Q: What are the starting sequences?

The target, the glycine cleavage system transcriptional antiactivator GcvR from Desulfovibrio: MKKLTISFLGRDCPGIVSAVSQILGQTGCNIIEVTQTILCGEFAAIFIVQAPENVTEESLHSQLALGLVDAKLDLSVLVRPAVEGRWEDSVVSQPFVVTVDGPDRPGLIAAMSRVFARHGVNIDSLKAVLGQEHSNHALFVFEVKVPEKADLGRLRRELASEGQAQGLRVSVQHRDIFEAVHRIGSF

The binder, a 68-residue minibinder: SKDKKIVLILLYLYQSIPVTTEEEEIELMREILKYAKENLSEKAYKELIELLRKYGYASVVDKVLKEQ

Predicted complex (target, then binder):
Amino acid sequence: MKKLTISFLGRDCPGIVSAVSQILGQTGCNIIEVTQTILCGEFAAIFIVQAPENVTEESLHSQLALGLVDAKLDLSVLVRPAVEGRWEDSVVSQPFVVTVDGPDRPGLIAAMSRVFARHGVNIDSLKAVLGQEHSNHALFVFEVKVPEKADLGRLRRELASEGQAQGLRVSVQHRDIFEAVHRIGSF
Amino acid sequence: SKDKKIVLILLYLYQSIPVTTEEEEIELMREILKYAKENLSEKAYKELIELLRKYGYASVVDKVLKEQ
Repeated sequence: MKKLTISFLGRDCPGIVSAVSQILGQTGCNIIEVTQTILCGEFAAIFIVQAPENVTEESLHSQLALGLVDAKLDLSVLVRPAVEGRWEDSVVSQPFVVTVDGPDRPGLIAAMSRVFARHGVNIDSLKAVLGQEHSNHALFVFEVKVPEKADLGRLRRELASEGQAQGLRVSVQHRDIFEAVHRIGSF
Repeated sequence: SKDKKIVLILLYLYQSIPVTTEEEEIELMREILKYAKENLSEKAYKELIELLRKYGYASVVDKVLKEQ
């Protein structure tokens, strides 16, 4: 048995997971882990499966692609070997939320991401909350993992300096504090 | 409790206010700890310090505590 990573991307509709699961079962694959999301009508998912040795990446891709067409599902599929020893498994980290608030500018995400990369910070998710109609105001919320050995003070200061250079307010909160305050502020 | 809410608010404020230099960071921590010492029970003040250390600010907290 071997582990494979299968990614799907395309138009969202009812029945995708059911169809995919059925095709995977027909090939003898066992689903170990699934993560999915829907964004503006687009479906994206990653499946980790355990496959029989005689199932190749190419044969599984062909069977999935054919099965998706037969089910009239508008999805692309990518099959890759699963890799052990992922970056996350080797790094002790803590979850933080970085909020960027101010004028919406080209290159904002790239600038913040460069600072994160310099400090070994992995971005788990990024959400953009556009301002009111007729506003060039933007709110970006980065959910990140900061290595415990990283210099949090320097990271914080570099994020703030980058924000100040672009007229943006940047805050860095531990996820526990962000969630606690969000709950208080929502009433 | 009231003290627990104040601890949360101080953690949030410290983390929310952007600082661009180490001097600004230390000054902000100094103000946070001064307010906490004046307005929290000793137990809650110590809890705030432990949470600041837990959340990655031990170096700054300990620098300010040495001043005292």

How do they sit together?

A: All structures and binding effects here are computed, not measured. The binder's first helix lies against the target's Ile177, Ala180 and Val181 and reaches a strand at Val172 and Gln173. The following loop and second helix meet a target helix bearing Arg156 and Arg157, while the binder's Tyr55 and Tyr57 make further contacts.

Q: The binder's Tyr55 rests on the target's His174 and Ile177, and Gly56 grazes Leu152. Is Y55N with G56E a neutral change?

A: No, it is predicted to be very detrimental, and no reliable pose emerges. Losing the ring may uncover Ile177, or the loop may need glycine's flexibility.

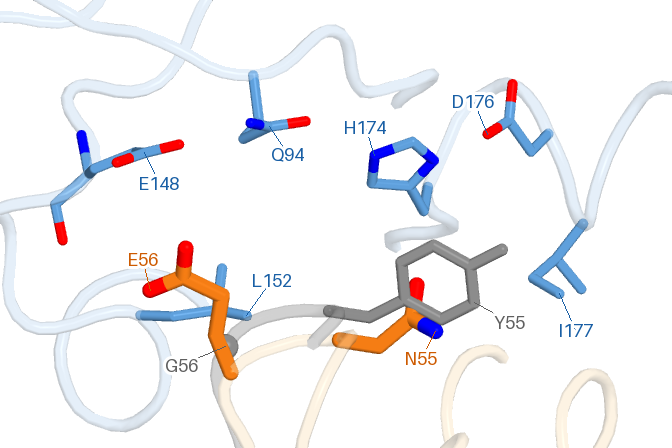
Y55N and G56E near the target's Leu152, His174 and Ile177, with old side chains gray, new ones orange and target residues blue. The close-ups each come from a single predicted structure, whose polar contacts are dashed; the text counts only contacts that most of the models share.

Q: The binder's Leu11 packs against Ile177. Its Gln15 pairs backbones with Val172, leans on Gln173 and hydrogen-bonds to His174's backbone. Do L11D and Q15L make it stickier?

A: No, far less sticky in the prediction, with no dependable placement. Aspartate probably suits a greasy patch poorly, and leucine's side chain cannot hydrogen-bond.

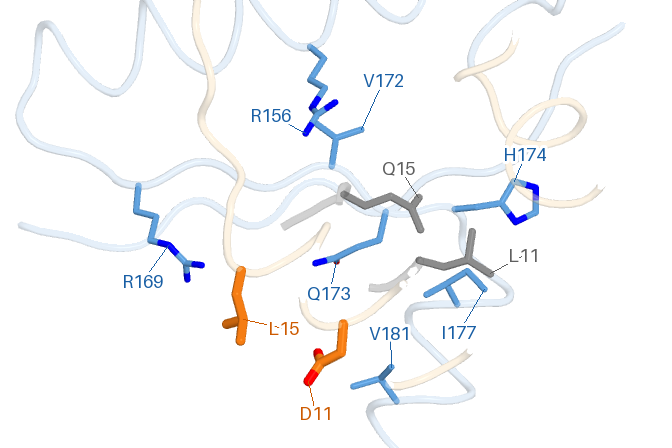
L11D and Q15L, overlaid on the earlier pose, near the target's Val172, Gln173 and Ile177.

Q: The backbone of the binder's Ile17 hydrogen-bonds to Arg156. Does I17Q, with Q15Y at the strand contact, improve affinity?

A: No, predicted affinity drops, and the pose is uncertain. Tyrosine may be too bulky beside the strand, though the loop mutation could also be responsible.

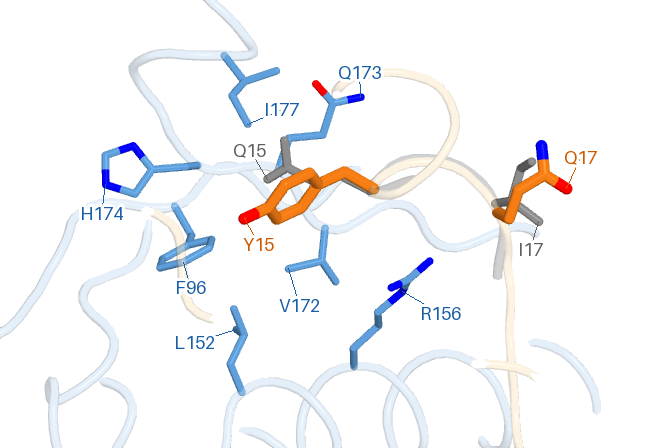
Q15Y and I17Q near the target's Arg156, Val172 and Gln173.

Q: The binder's Glu25 forms salt bridges with Arg156 and Arg157. What is the effect of E25G together with Q15F?

A: Very unfavourable: modelled binding suffers badly, with no settled pose. Glycine removes the charge pairing and may loosen the second helix, while another ring at 15 could crowd the strand.

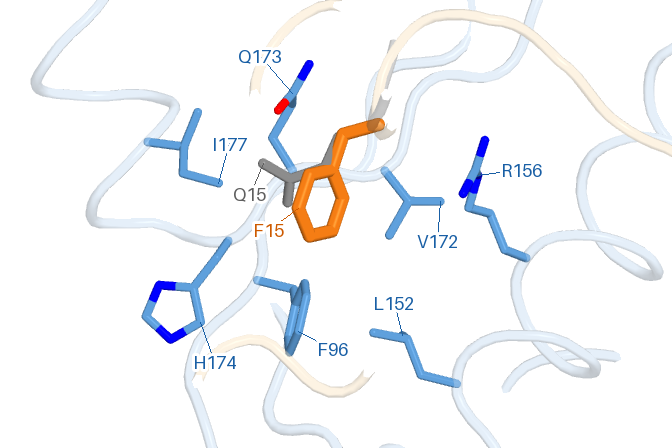
Q15F near the target's Val172, Gln173 and His174.

Q: The binder's Ser16 hydrogen-bonds to Gln173, and its Tyr57 lies on Leu152. Is the S16T, Y57D variant a poorer binder than the baseline, still the starting design?

A: Yes, it is expected to be poorer. Thr16 packs against Ser171 and Gln173. Asp57 gains a salt bridge with Arg157, but leaves Leu152 and approaches the target's like-charged Asp151. The binder's Ile17 and Val19 also lose contacts with Arg156. The new charge pair seemingly cannot make up for all that.

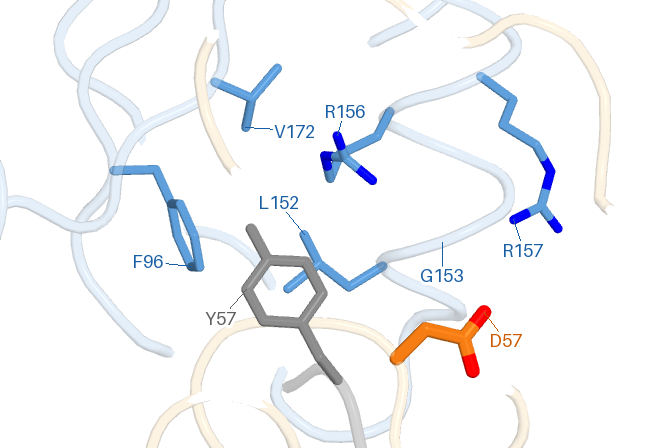
Y57D near the target's Leu152, Gly153 and Arg157.

Q: Back at Leu11, on Ile177, and Ile17, bonded to Arg156, does the binder do better with L11F and I17M?

A: No, computed binding is much worse, and the binder cannot be placed with confidence. Both residues remain hydrophobic, so shape may be the problem.

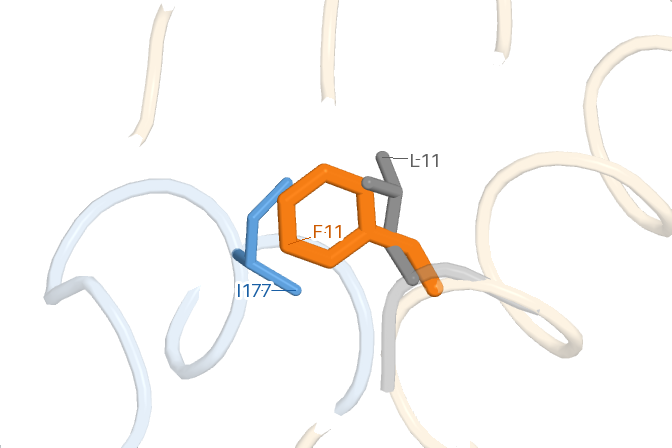
L11F beside the target's Ile177.

Q: The binder's Glu22 only brushes Arg157. Is E22N neutral when combined with Y57W, at the Leu152 contact?

A: No, the pair is predicted to be beneficial and becomes the baseline. Trp57 spans both Leu152 and Arg156, and the binder's Tyr12 and Gln15 gain hydrogen bonds to Gln173, although its Lys54 loses one to Gln94. Asn22 remains peripheral, so the broader ring is the likelier cause, though it is not tested alone.

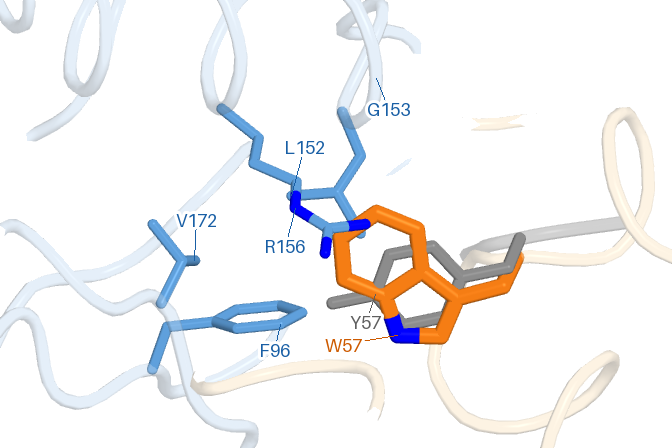
Y57W near the target's Leu152 and Arg156.

Q: The binder's Tyr12 covers Gln173, Ile177 and Val181, and its backbone bonds to Gln173. Do Y12Q and W57P, replacing the ring on Leu152 and Arg156, make it stickier?

A: No, it is modelled as far less sticky, without a trustworthy pose. Two aromatic surfaces disappear at once, and proline may distort the fourth helix.

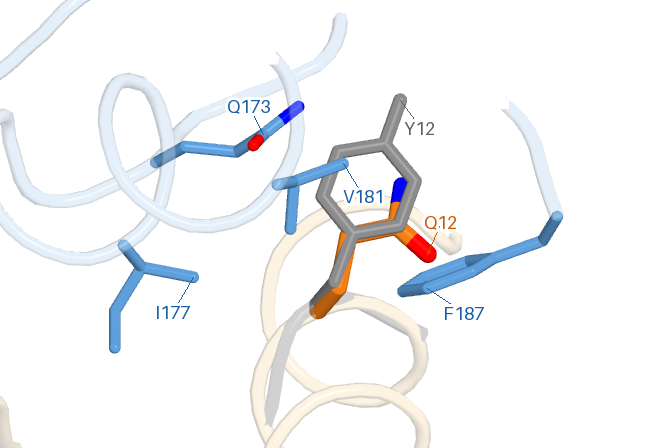
Y12Q near the target's Gln173, Ile177 and Val181.

Q: The binder's Leu8 packs against Ile177, Ala180 and Val181, while Asn22 skims Arg157. Do L8M and N22V improve affinity?

A: No, predicted affinity is about steady, so the baseline stays. Val22 packs against Arg157, but Met8 makes only glancing contacts, and the recently gained bonds to Gln173 disappear. Gains and losses may cancel.

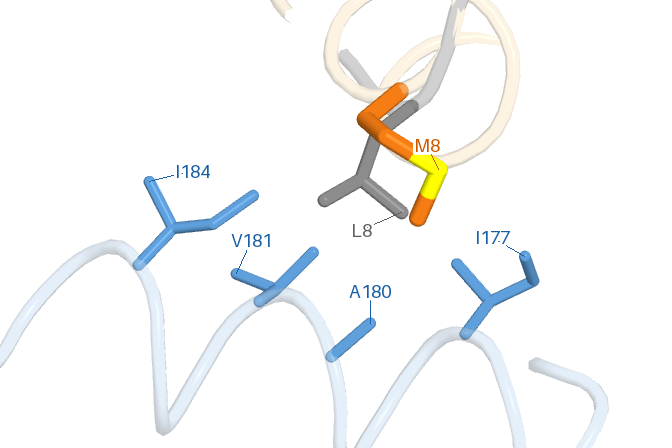
L8M near the target's Ile177, Ala180, Val181 and Ile184.

Q: The binder's Tyr14 lies along Arg156, hydrogen-bonding through both backbone and side chain, and Ser16's backbone now bonds to Arg169. What do Y14Q and S16I do, along with Y12S over Val181?

A: They are very unfavourable in the prediction, leaving no credible pose. Stripping two rings from the first helix probably costs much packing, but the three mutations cannot be separated.

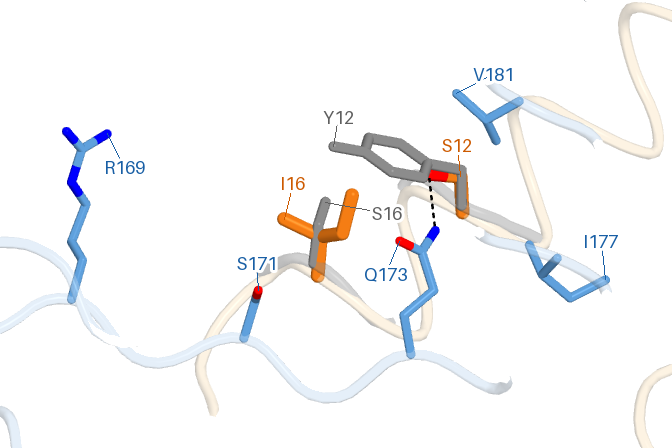
Y12S and S16I near the target's Arg169, Gln173 and Val181.

Q: The binder's Leu8 and Leu11 share the Ile177 patch, and its Pro18 rests on Arg169. Is the L8F, L11V, P18A variant a poorer binder?

A: Yes, much poorer by computation, with its position unresolved. Phenylalanine might crowd the patch, valine might fall short of it, and alanine could relax the loop.

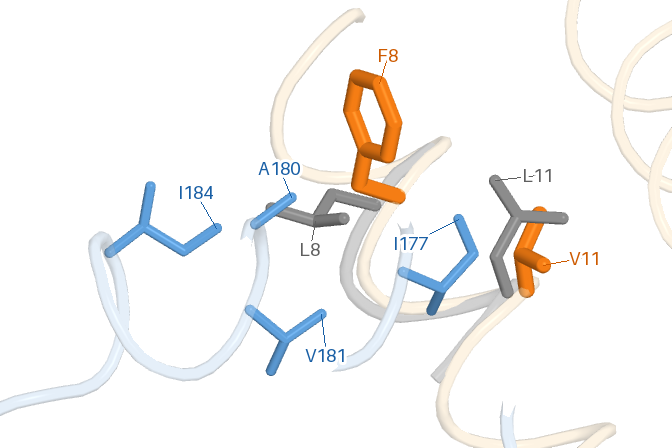
L8F and L11V near the target's Ile177, Ala180 and Val181.

Q: Leu8 and Tyr12 both cover Ile177 and Val181, and Gln15 holds the strand from Val172 to His174. Does the binder do better with L8I, Y12N and Q15T?

A: Yes, it is predicted to bind better, and all three carry forward. Ile8 packs against Ala180, Val181 and Ile184. Asn12 hydrogen-bonds to Gln173 and still touches Val181. Thr15 gives up the His174 bond but keeps those to Val172 and Gln173. So a ring at 12 is dispensable here, and compact polar residues appear to suit the strand, though credit is shared.

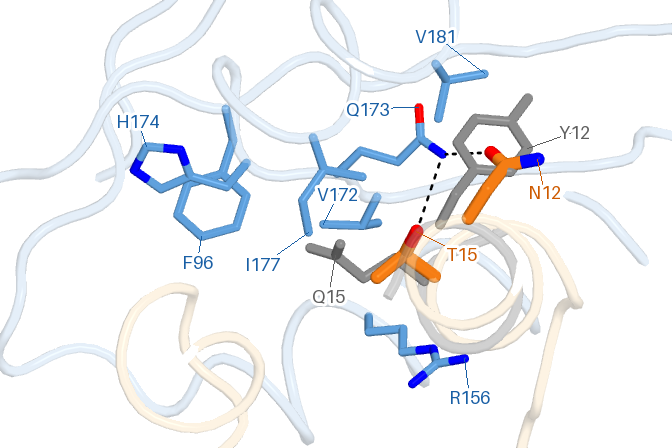
Y12N and Q15T near the target's Val172, Gln173 and Val181.

Q: Ser16 now only skims the strand from Arg169 to Gln173, and Asn22 still brushes Arg157. Are S16T and N22E neutral?

A: No, they are expected to be beneficial and join the baseline. Thr16 packs against Ser171 and Gln173, plausibly helped by its extra methyl group. The restored Glu22 barely reaches Arg157, though its charge may help. This suggests that Y57D was the liability in the earlier S16T variant.

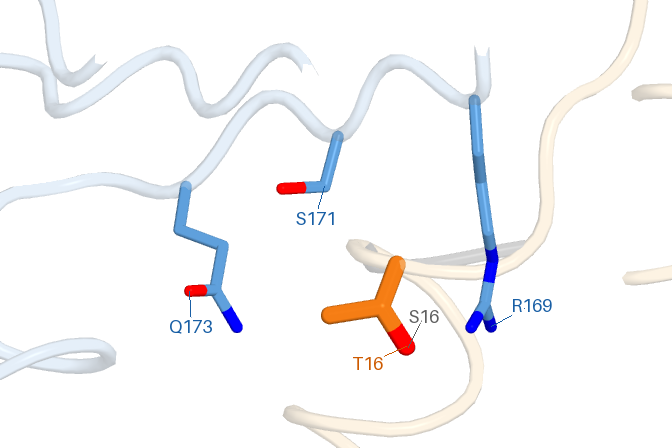
S16T near the target's Arg169, Ser171 and Gln173.

Q: Thr15 bonds to Val172 and Gln173, and Trp57 covers Leu152 and Arg156. Do T15S and W57N make the binder stickier?

A: No, far less sticky, as modelled. Ser15 keeps threonine's contacts, but Asn57 only grazes Gly153 and Arg157, and Tyr14 and Ile17 lose their hydrogen bonds to Arg156. As with Y57D, this hints that a ring at 57 helps position that arginine.

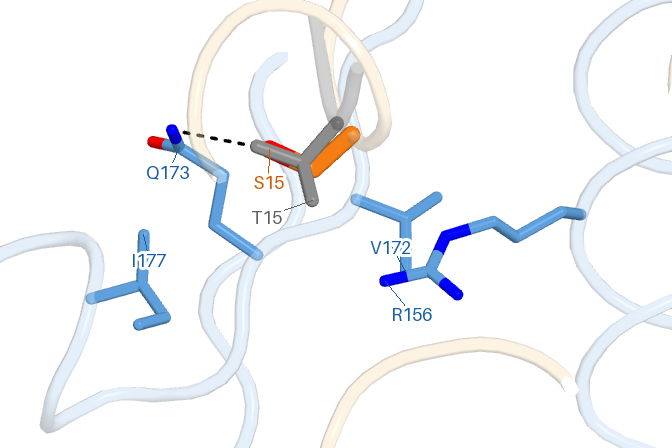
T15S near the target's Val172 and Gln173.

Q: Leu11 touches Ile177, and Tyr14 both packs against and bonds to Arg156. Do L11M and Y14E improve affinity?

A: No, predicted affinity drops sharply. Met11 still packs against Ile177, and the binder's Glu14 and Glu25 both form salt bridges with Arg156. The likely loss is tyrosine's packing and hydrogen bonding, which charge pairing apparently cannot replace.

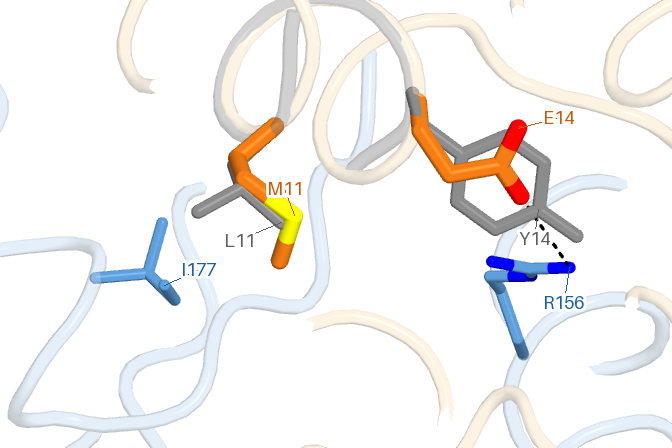
L11M and Y14E beside the target's Ile177 and Arg156.

Q: Which design comes out best?

A: The one carrying L8I, Y12N, Q15T, S16T and Y57W, with position 22 back at glutamate. It has a confidently modelled interface and is predicted to bind far better than the start.

Its sequence: SKDKKIVIILLNLYTTIPVTTEEEEIELMREILKYAKENLSEKAYKELIELLRKYGWASVVDKVLKEQ

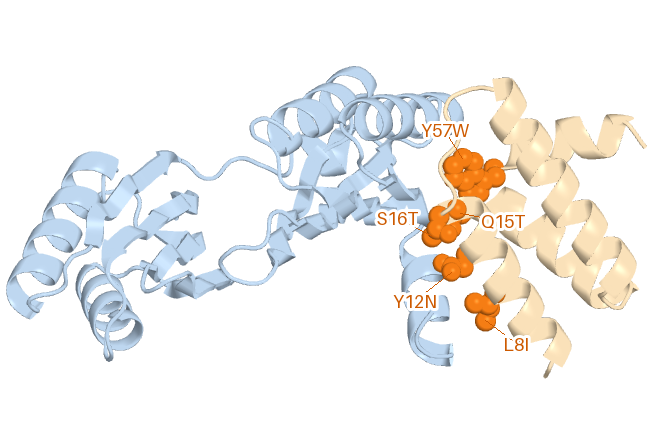
The final complex, with the target pale blue, the binder pale orange and side chains that differ from the start as orange spheres.

Q: What does this target want from a binder?

A: The predictions favor three features, though each is inferred from combined mutations. First, the target's Arg156 is best surrounded by the binder's aromatic Tyr14 and Trp57, the backbone of Ile17, and Val19, with Trp57 also covering Leu152 and Glu25 pairing with nearby Arg157. Second, the strand from Ser171 to Gln173 suits compact polar residues: Asn12, Thr15 and Thr16. Third, the hydrophobic patch from Ile177 to Ile184 suits aliphatic side chains, Ile8 and Leu11, with Tyr55 alongside.

Position 22 seems comparatively tolerant. The predictions discourage large hydrophobic residues at 15, phenylalanine at 8 or 11, a charge at 11, and giving up the rings at 14, 55 or 57, even where a salt bridge is gained in exchange.